Interviewer: The target is the SeqA N-terminal domain-containing protein from Ancylobacter, a negative modulator of replication initiation: MSRYESIKIDLAVYKAIIAEKQSFSETPNSILRRLLNIDINKFNVEKRINDEKSWVSKEITLPHGTRFKTIYNKKEYEGSIVNGEWNLNGSNFSSPSAAISSVAKTKSGKRTNLNGWNYWMIMIPGTDKWRGLDEMRKRTVTLEDLD

The starting design is a 93-residue minibinder: SEEEIKKELKRFAKKIEKKELKEYKKNPSEENKQKLFNEFHKLMLVIIEYLDAEQIEYAYSSFEGGIINAGDNILQHILRLLKELLKMIKKNL

Structure prediction before any mutation:
């Protein structure tokens, strides 16, 4: 059982809490503890310990809850990023290539080294469009692209 | 306005490229990581009203992830993040 409680707050309250953030390591809970003077020891900083981590690569970051899918050999596979890992078919993988290879290995009976960056479509939490994983990393972005 | 948001995104990118990111690449200390957080947080205070909770979490986690893990690609990682944030903001306008 989680040692945390849940409350319903609206978006405006959430944004006000986040506006008080002072470091990457702070969570909404640790921010509130600081604002409400609940901390017994001012030097203790509460961190999210082991959930909702993003999957991080050199090129991009996929937050917890990112969905991914592909069609391989006429079958659709869908999973999600769970606490920094590629969760597919009840298993966790550390990379998109490991994830795609798990289904290719099942089908062929032979090991297949697939570049998972070429296979997965992803949907970032808070968006509603599927996008190619490889396209997201290959695009060189400049300041002019922000126009 | 959309133009004001674009200006703020560019100002942030130029500022960190010139100073805070350069300092962090030279010495990846917690102090220099905090300076990068401070600059990003200033940007977030400008754009946060146009984002929902998931998009806000994406922003902070992606920025920290890029700083820690992108190696030589930190600036490109950050520019990609800013482009994604702009898309989210445009959609929510």
């Amino acid at each position: 059982m989680s040692r945390y409680e849940s409350i319903k707050i609206d978006l405006a309250v959430y944004k006000a809490i986040i506006a008080e953030k002072q470091s990457f390591s702070e969570t909404p809970n640790s921010i509130l503890r600081r604002l409400l003077n609940i901390d017994i020891n001012k030097f203790n900083v509460e961190k999210r310990i082991n959930d909702e981590k993003s999957w991080v690569s050199k090129e991009i970051t996929l937050p917890h809850g990112t969905r991914f899918k592909t069609i391989y050999n006429k079958k659709e596979y869908e999973g999600s990023i769970v606490n920094g890992e590629w969760n597919l078919n009840g298993s966790n993988f550390s990379s998109p290539s490991a994830a795609i290879s798990s289904v290719a290995k099942t089908k062929s009976g032979k090991r297949t080294n697939l570049n998972g960056w070429n296979y997965w479509m992803i949907m970032i939490p808070g968006t509603d469009k599927w996008r190619g994983l490889d396209e997201m990393r290959k695009r060189t972005v400049t300041l002019e692209d922000l126009d | 306005s959309e133009e004001e948001i674009k200006k703020e995104l560019k100002r942030f990118a130029k500022k960190i490229e010139k100073k805070e990111l350069k300092e962090y690449k030279k010495n990846p200390s917690e102090e220099n990581k905090q300076k990068l957080f401070n600059e990003f947080h200033k940007l977030m205070l400008v754009i946060i009203e146009y984002l929902d909770a998931e998009q806000i979490e994406y922003a902070y986690s992606s920025f920290e992830g890029g700083i820690i893990n992108a190696g030589d690609n930190i600036l490109q990682h950050i520019l990609r993040l800013l482009k994604e944030l702009l898309k989210m903001i445009k959609k929510n306008l």

What does the site look like?

Designer: It spans the target's helix around Tyr14 and Ile18, loops around Phe24, Thr61 and Gly126, and the tail ending at Asp147. The binder meets it with four helices. All structures and binding effects here are model predictions, not experimental findings.

Interviewer: How would the binder substitutions N69M and K91R change the interaction?

Designer: They likely wouldn't change it, by the predictions. In a binder loop, Met69 rests on target Val56 as Asn69 does. In helix 4, Arg91 lacks Lys91's salt bridge to target Asp128, with no evident net cost. The start remains the working design.

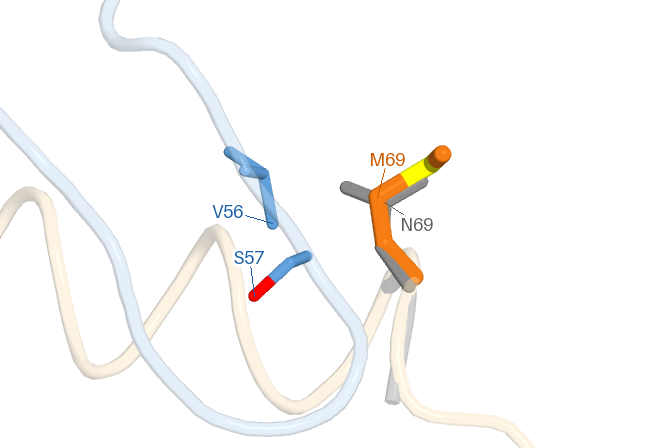
N69M beside target Val56 and Ser57, with the old side chain gray, the new one orange and target residues blue. Dashes in these pictures mark polar contacts in a single prediction; the discussion ignores those that don't recur across predictions.

Interviewer: Does the K6I, F37Y, L45A mutant bind less well than the working design?

Designer: Yes, it is predicted to bind less well. Binder Ile6 keeps its contact with the target's tail, and Tyr37 adds a hydrogen bond to target Lys21's backbone. But Ala45, in helix 2, no longer reaches target Ala19 as leucine does, and that lost packing may be the cost.

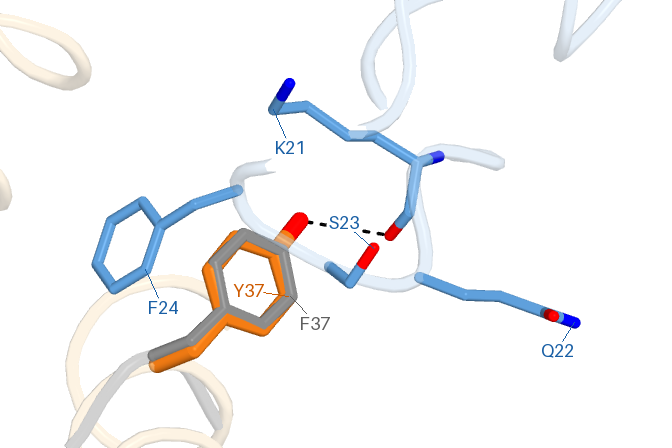
F37Y with target Lys21, Gln22, Ser23 and Phe24.

Interviewer: Tell me whether the A53L, Q55L mutant binds better or worse than the working design.

Designer: Worse, in the model. Both substitutions lie in the binder's helix 3. Leu53 meets target Tyr14 as alanine does. Leucine cannot make Gln55's hydrogen bond to the backbone of target Gly126, and it loses touch altogether, the likelier culprit.

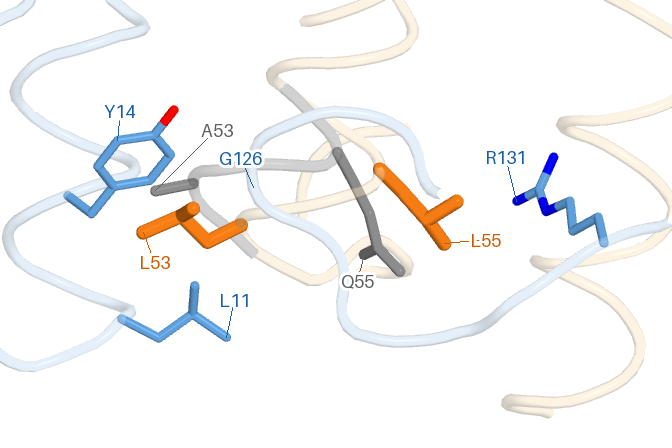
A53L and Q55L with target Leu11, Tyr14, Gly126 and Arg131.

Interviewer: Is binding preserved with K10I, F37Y and H77F?

Designer: No, predicted binding is reduced. Binder Ile10 still touches target Leu146 but forfeits the salt bridge to Asp147. Phe77 covers the same target loop as histidine, without the hydrogen bonds to Thr61 and the Glu59 backbone. Tyr37's added bond apparently cannot compensate, and might itself be unhelpful.

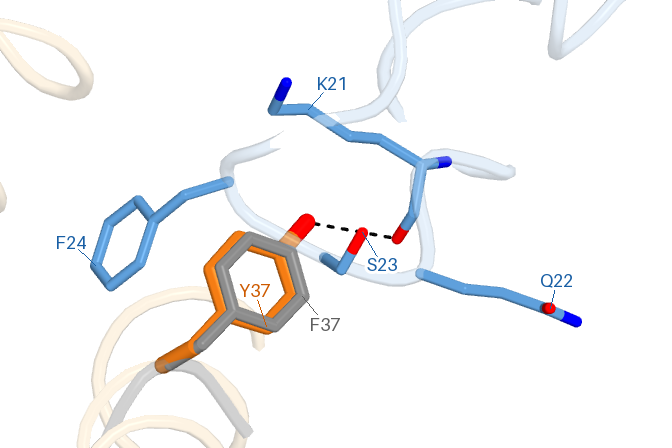
F37Y against the target loop from Lys21 to Phe24.

Interviewer: Is it correct that the E54D, L82M mutant outperforms the working design?

Designer: No, computed performance is on par, so neither substitution is kept. The shorter binder Asp54 still touches target Pro125 but loses the hydrogen bond to Gly126, which therefore seems dispensable here. Met82 takes over leucine's nonpolar contact with target Leu146.

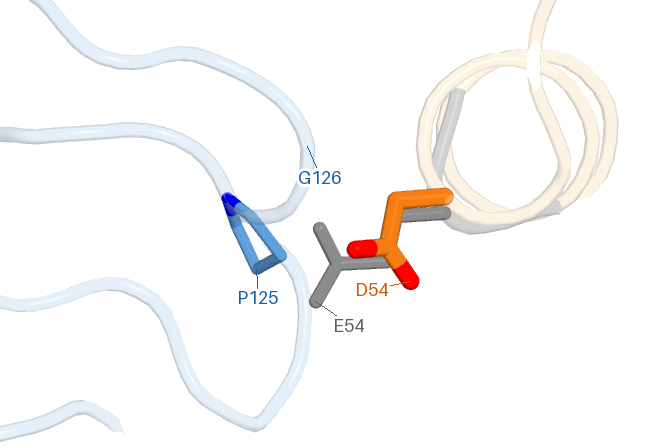
E54D beside target Pro125 and Gly126.

Interviewer: How would Q34R and F37W change the interaction?

Designer: They are predicted to weaken it greatly. In the working design's helix 2, Gln34 hydrogen-bonds to target Gln22's backbone, and Phe37 lies along the same loop. Larger side chains might crowd it, but the mutant has no reliable modelled placement, so that is a guess.

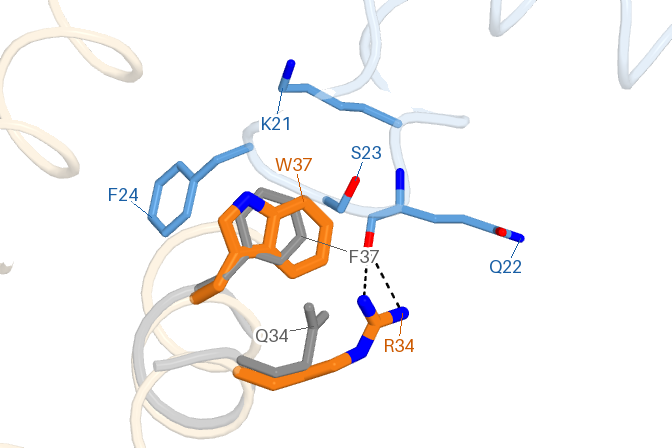
F37W and Q34R with target Lys21, Gln22, Ser23 and Phe24.

Interviewer: Does the F63Y, K83W mutant bind less well?

Designer: No, it is expected to bind better, and it becomes the working design. Binder Tyr63 keeps the aromatic contact with target Phe24. In helix 4, Lys83 touches target Val141 but sits near the similarly charged Arg139, whereas Trp83 lies against Arg139 and Asp145. Trading repulsion for a broad ring plausibly helps, though Tyr63 may contribute.

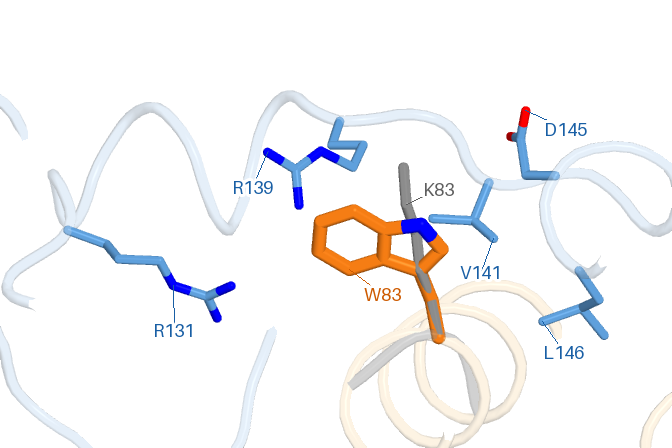
K83W among target Arg131, Arg139, Val141, Asp145 and Leu146.

Interviewer: With A70H and R80K, does the binder fare better or worse against the target?

Designer: Better, as modelled, and both carry forward. Binder Lys80 keeps arginine's hydrogen bonds to the backbones of target Glu59 and Arg139, and exchanges Arg137 for Met136. His70 makes no lasting contact. Elsewhere, binder Glu64 gains a salt bridge to target Arg48, while Asn73 and His77 bond to target Lys58's backbone. The benefit may come from this wider settling.

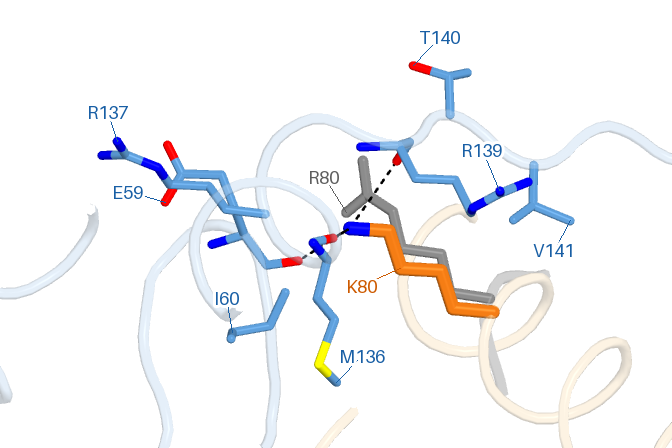
R80K with target Glu59, Met136, Arg137, Arg139 and Val141.

Interviewer: Is binding preserved with A53P and E64Q?

Designer: No, the model has it reduced. Binder Pro53 touches target Leu11 as well as Tyr14, but neutral Gln64 loses the salt bridge to target Arg48. Binder Ile56 also slips off target Ile18. Either the lost charge or proline's rigid backbone could be responsible.

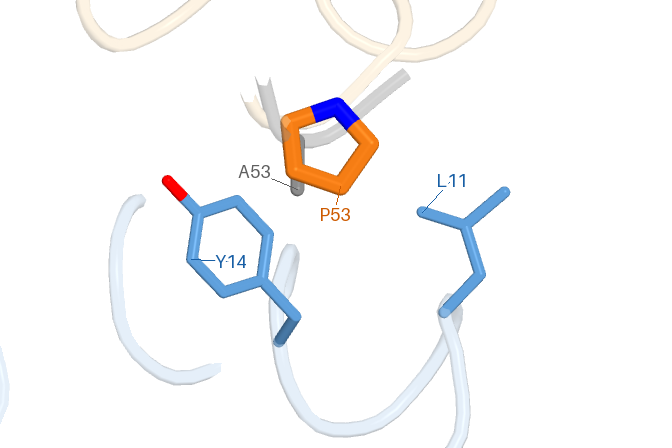
A53P beside target Leu11 and Tyr14.

Interviewer: Would E54K, H70A and K87D outperform the working design?

Designer: No, they are predicted to underperform badly, and no dependable pose emerges. Binder position 54 reverses its charge beside target Pro125 and Gly126, and position 70 returns to alanine. Asp87 might seem a good replacement for a lysine near target Arg131, but without a pose, contacts cannot explain the result.

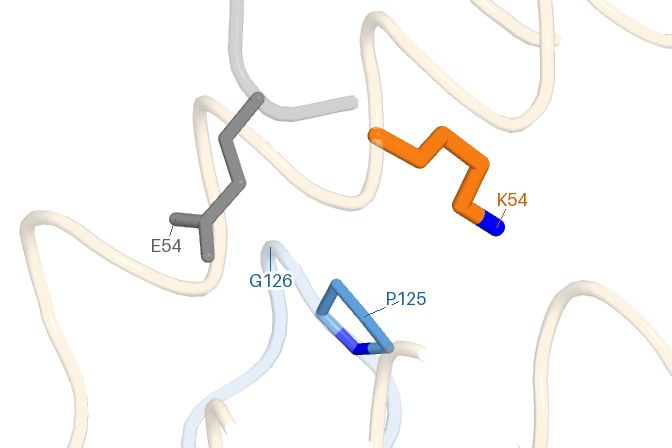
E54K laid onto the working design's pose, beside target Pro125 and Gly126.

Interviewer: What would E57Q, E64D and G65N do to the interaction?

Designer: Weaken it sharply, the model says. All lie in the binder's helix 3. Gln57 only grazes the target, and Asn65 gains a hydrogen bond to target Ser54. Asp64 keeps the charge but loses the bridge to target Arg48, presumably for lack of reach. Binder His77 also loses its bond to target Lys58, so the added bulk at 65 may disturb the fit.

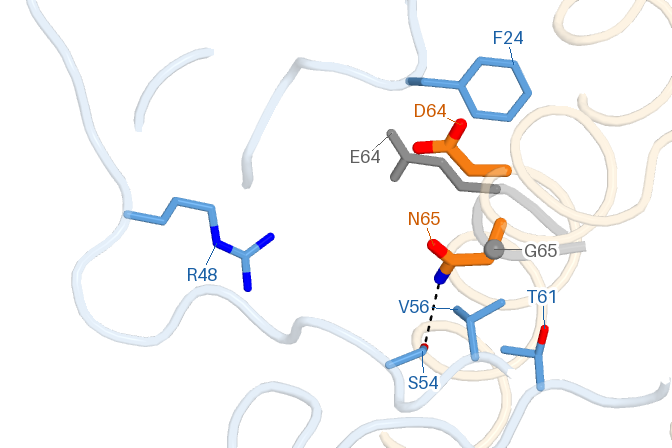
E64D and G65N with target Phe24, Arg48, Ser54, Val56 and Thr61.

Interviewer: Does the K6S, K10E, E49D mutant bind less well?

Designer: Yes, much less well in the prediction. In the binder's helix 1, Lys6 touches target Asp147 and Lys10 forms a salt bridge with it. Both replacements let go, and Glu10 probably repels that acidic end. Binder Asp49 keeps its backbone bond to target Lys15, making it a less likely cause.

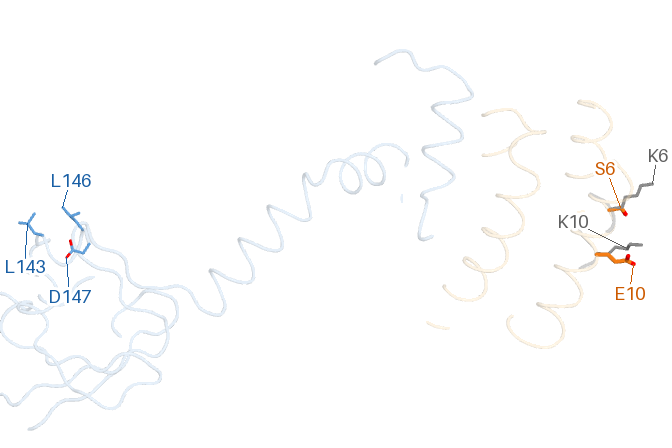
K10E and K6S near target Leu143, Leu146 and Asp147.

Interviewer: Tell me whether the I68V, K80Q, K87Q mutant holds the target more or less tightly than the working design.

Designer: Far less tightly, as computed. Binder position 68 has no stable target contact either way, and Gln87 removes a like charge near target Arg131. But Gln80 loses lysine's backbone hydrogen bonds, the pose shifts, and binder Glu54 leaves target Pro125 and Gly126. I infer that position 80 needs a long, positive side chain to gather backbone carbonyls.

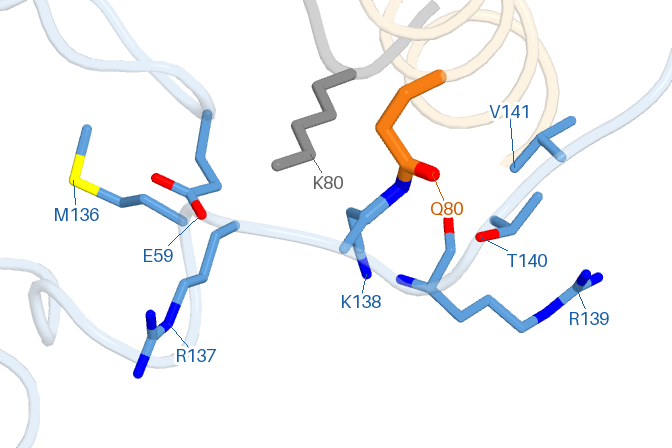
K80Q with target Glu59, Met136, Arg139 and Val141.

Interviewer: Is binding preserved with I67V and L79V?

Designer: No, predicted binding falls steeply. Binder Val67 still meets target Phe24, and Val79 adds target Thr142 and Leu143 to its contact with Val141. Binder Met88 leaves target Thr127, but the contacts hardly explain so large a drop. Valine's poorer fit in helices might matter.

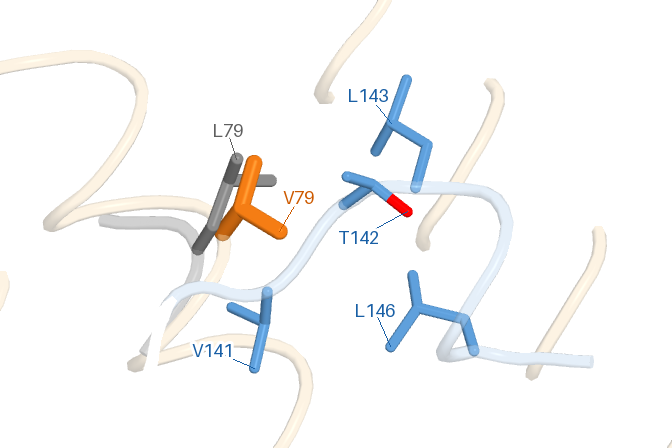
L79V with target Val141, Thr142, Leu143 and Leu146.

Interviewer: Is it correct that the A53E, S62A, L75M mutant outperforms the working design?

Designer: Yes, in the model it does, and it becomes the working design. Binder Glu53 still lies against target Tyr14, Ala62 only brushes the target around Thr61, and Met75 makes no persistent contact. The contacts offer no clear reason. Perhaps alanine steadies helix 3, or glutamate suits its start.

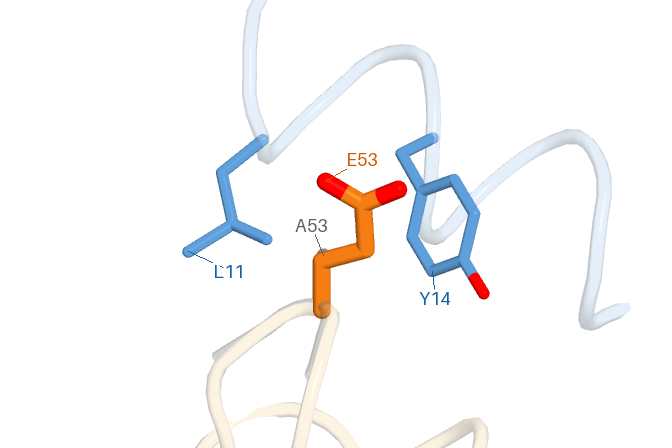
A53E beside target Leu11 and Tyr14.

Interviewer: How would Y60F and Q76K change the interaction?

Designer: They are expected to weaken it. Binder Phe60 keeps tyrosine's contacts with target Ile18 and Lys21. Lys76 gains a salt bridge to target Glu59 but abandons glutamine's contact with Thr140 and hydrogen bond to the Val141 backbone. That may be a poor trade, though the missing hydroxyl could also count.

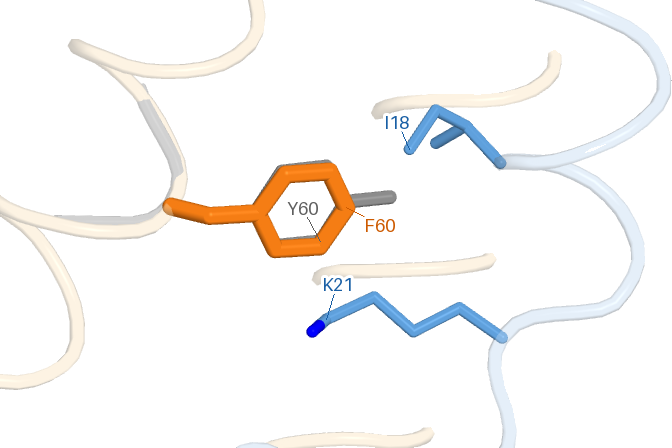
Y60F beside target Ile18 and Lys21.

Interviewer: Does the Q55I, L79I mutant bind less well?

Designer: Yes, far less well by the prediction. Binder Ile55 touches target Gly126 but cannot hydrogen-bond to it. Ile79, like valine, spreads onto target Thr142 and Leu143, while binder Gln76 leaves target Thr140 and His77 loses its bond to Thr61. A side chain branched so near the backbone may unsettle helix 4.

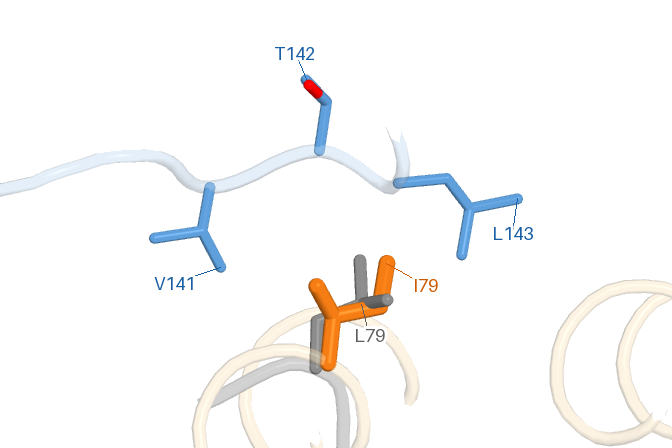
L79I with target Val141, Thr142 and Leu143.

Interviewer: Which design comes out best overall?

Designer: The one carrying A53E, S62A, F63Y, A70H, L75M, R80K and K83W. It has a confidently modelled interface and is predicted to bind far better than the start: SEEEIKKELKRFAKKIEKKELKEYKKNPSEENKQKLFNEFHKLMLVIIEYLDEEQIEYAYSAYEGGIINHGDNIMQHILKLLWELLKMIKKNL

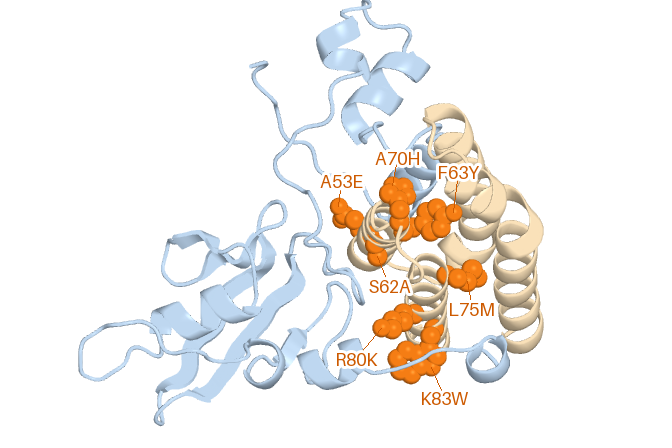
The final complex, with the target pale blue, the binder pale orange and side chains that differ from the start as orange spheres.

Interviewer: What does this target want from a binder?

Designer: Every mutant combines substitutions, so single positions remain inferences. Along the target's tail, the predictions favor binder lysines at 6 and 10 by Asp147, Trp83 against Arg139, Leu79 on Val141, and a positive residue at 80, preferably lysine. They favor polar side chains that reach the target's backbone, notably binder Gln55, Gln76 and His77, and a full-length Glu64 for target Arg48. Binder Phe37 and an aromatic at 63 cover target Phe24, while Leu45 covers target Ala19.

They disfavor nonpolar replacements at binder positions 55 and 77, valine or isoleucine at 79, an acid at 10, and extra bulk at 34 and 37. Touching more target residues is not enough, since several mutants gain contacts and still lose predicted binding.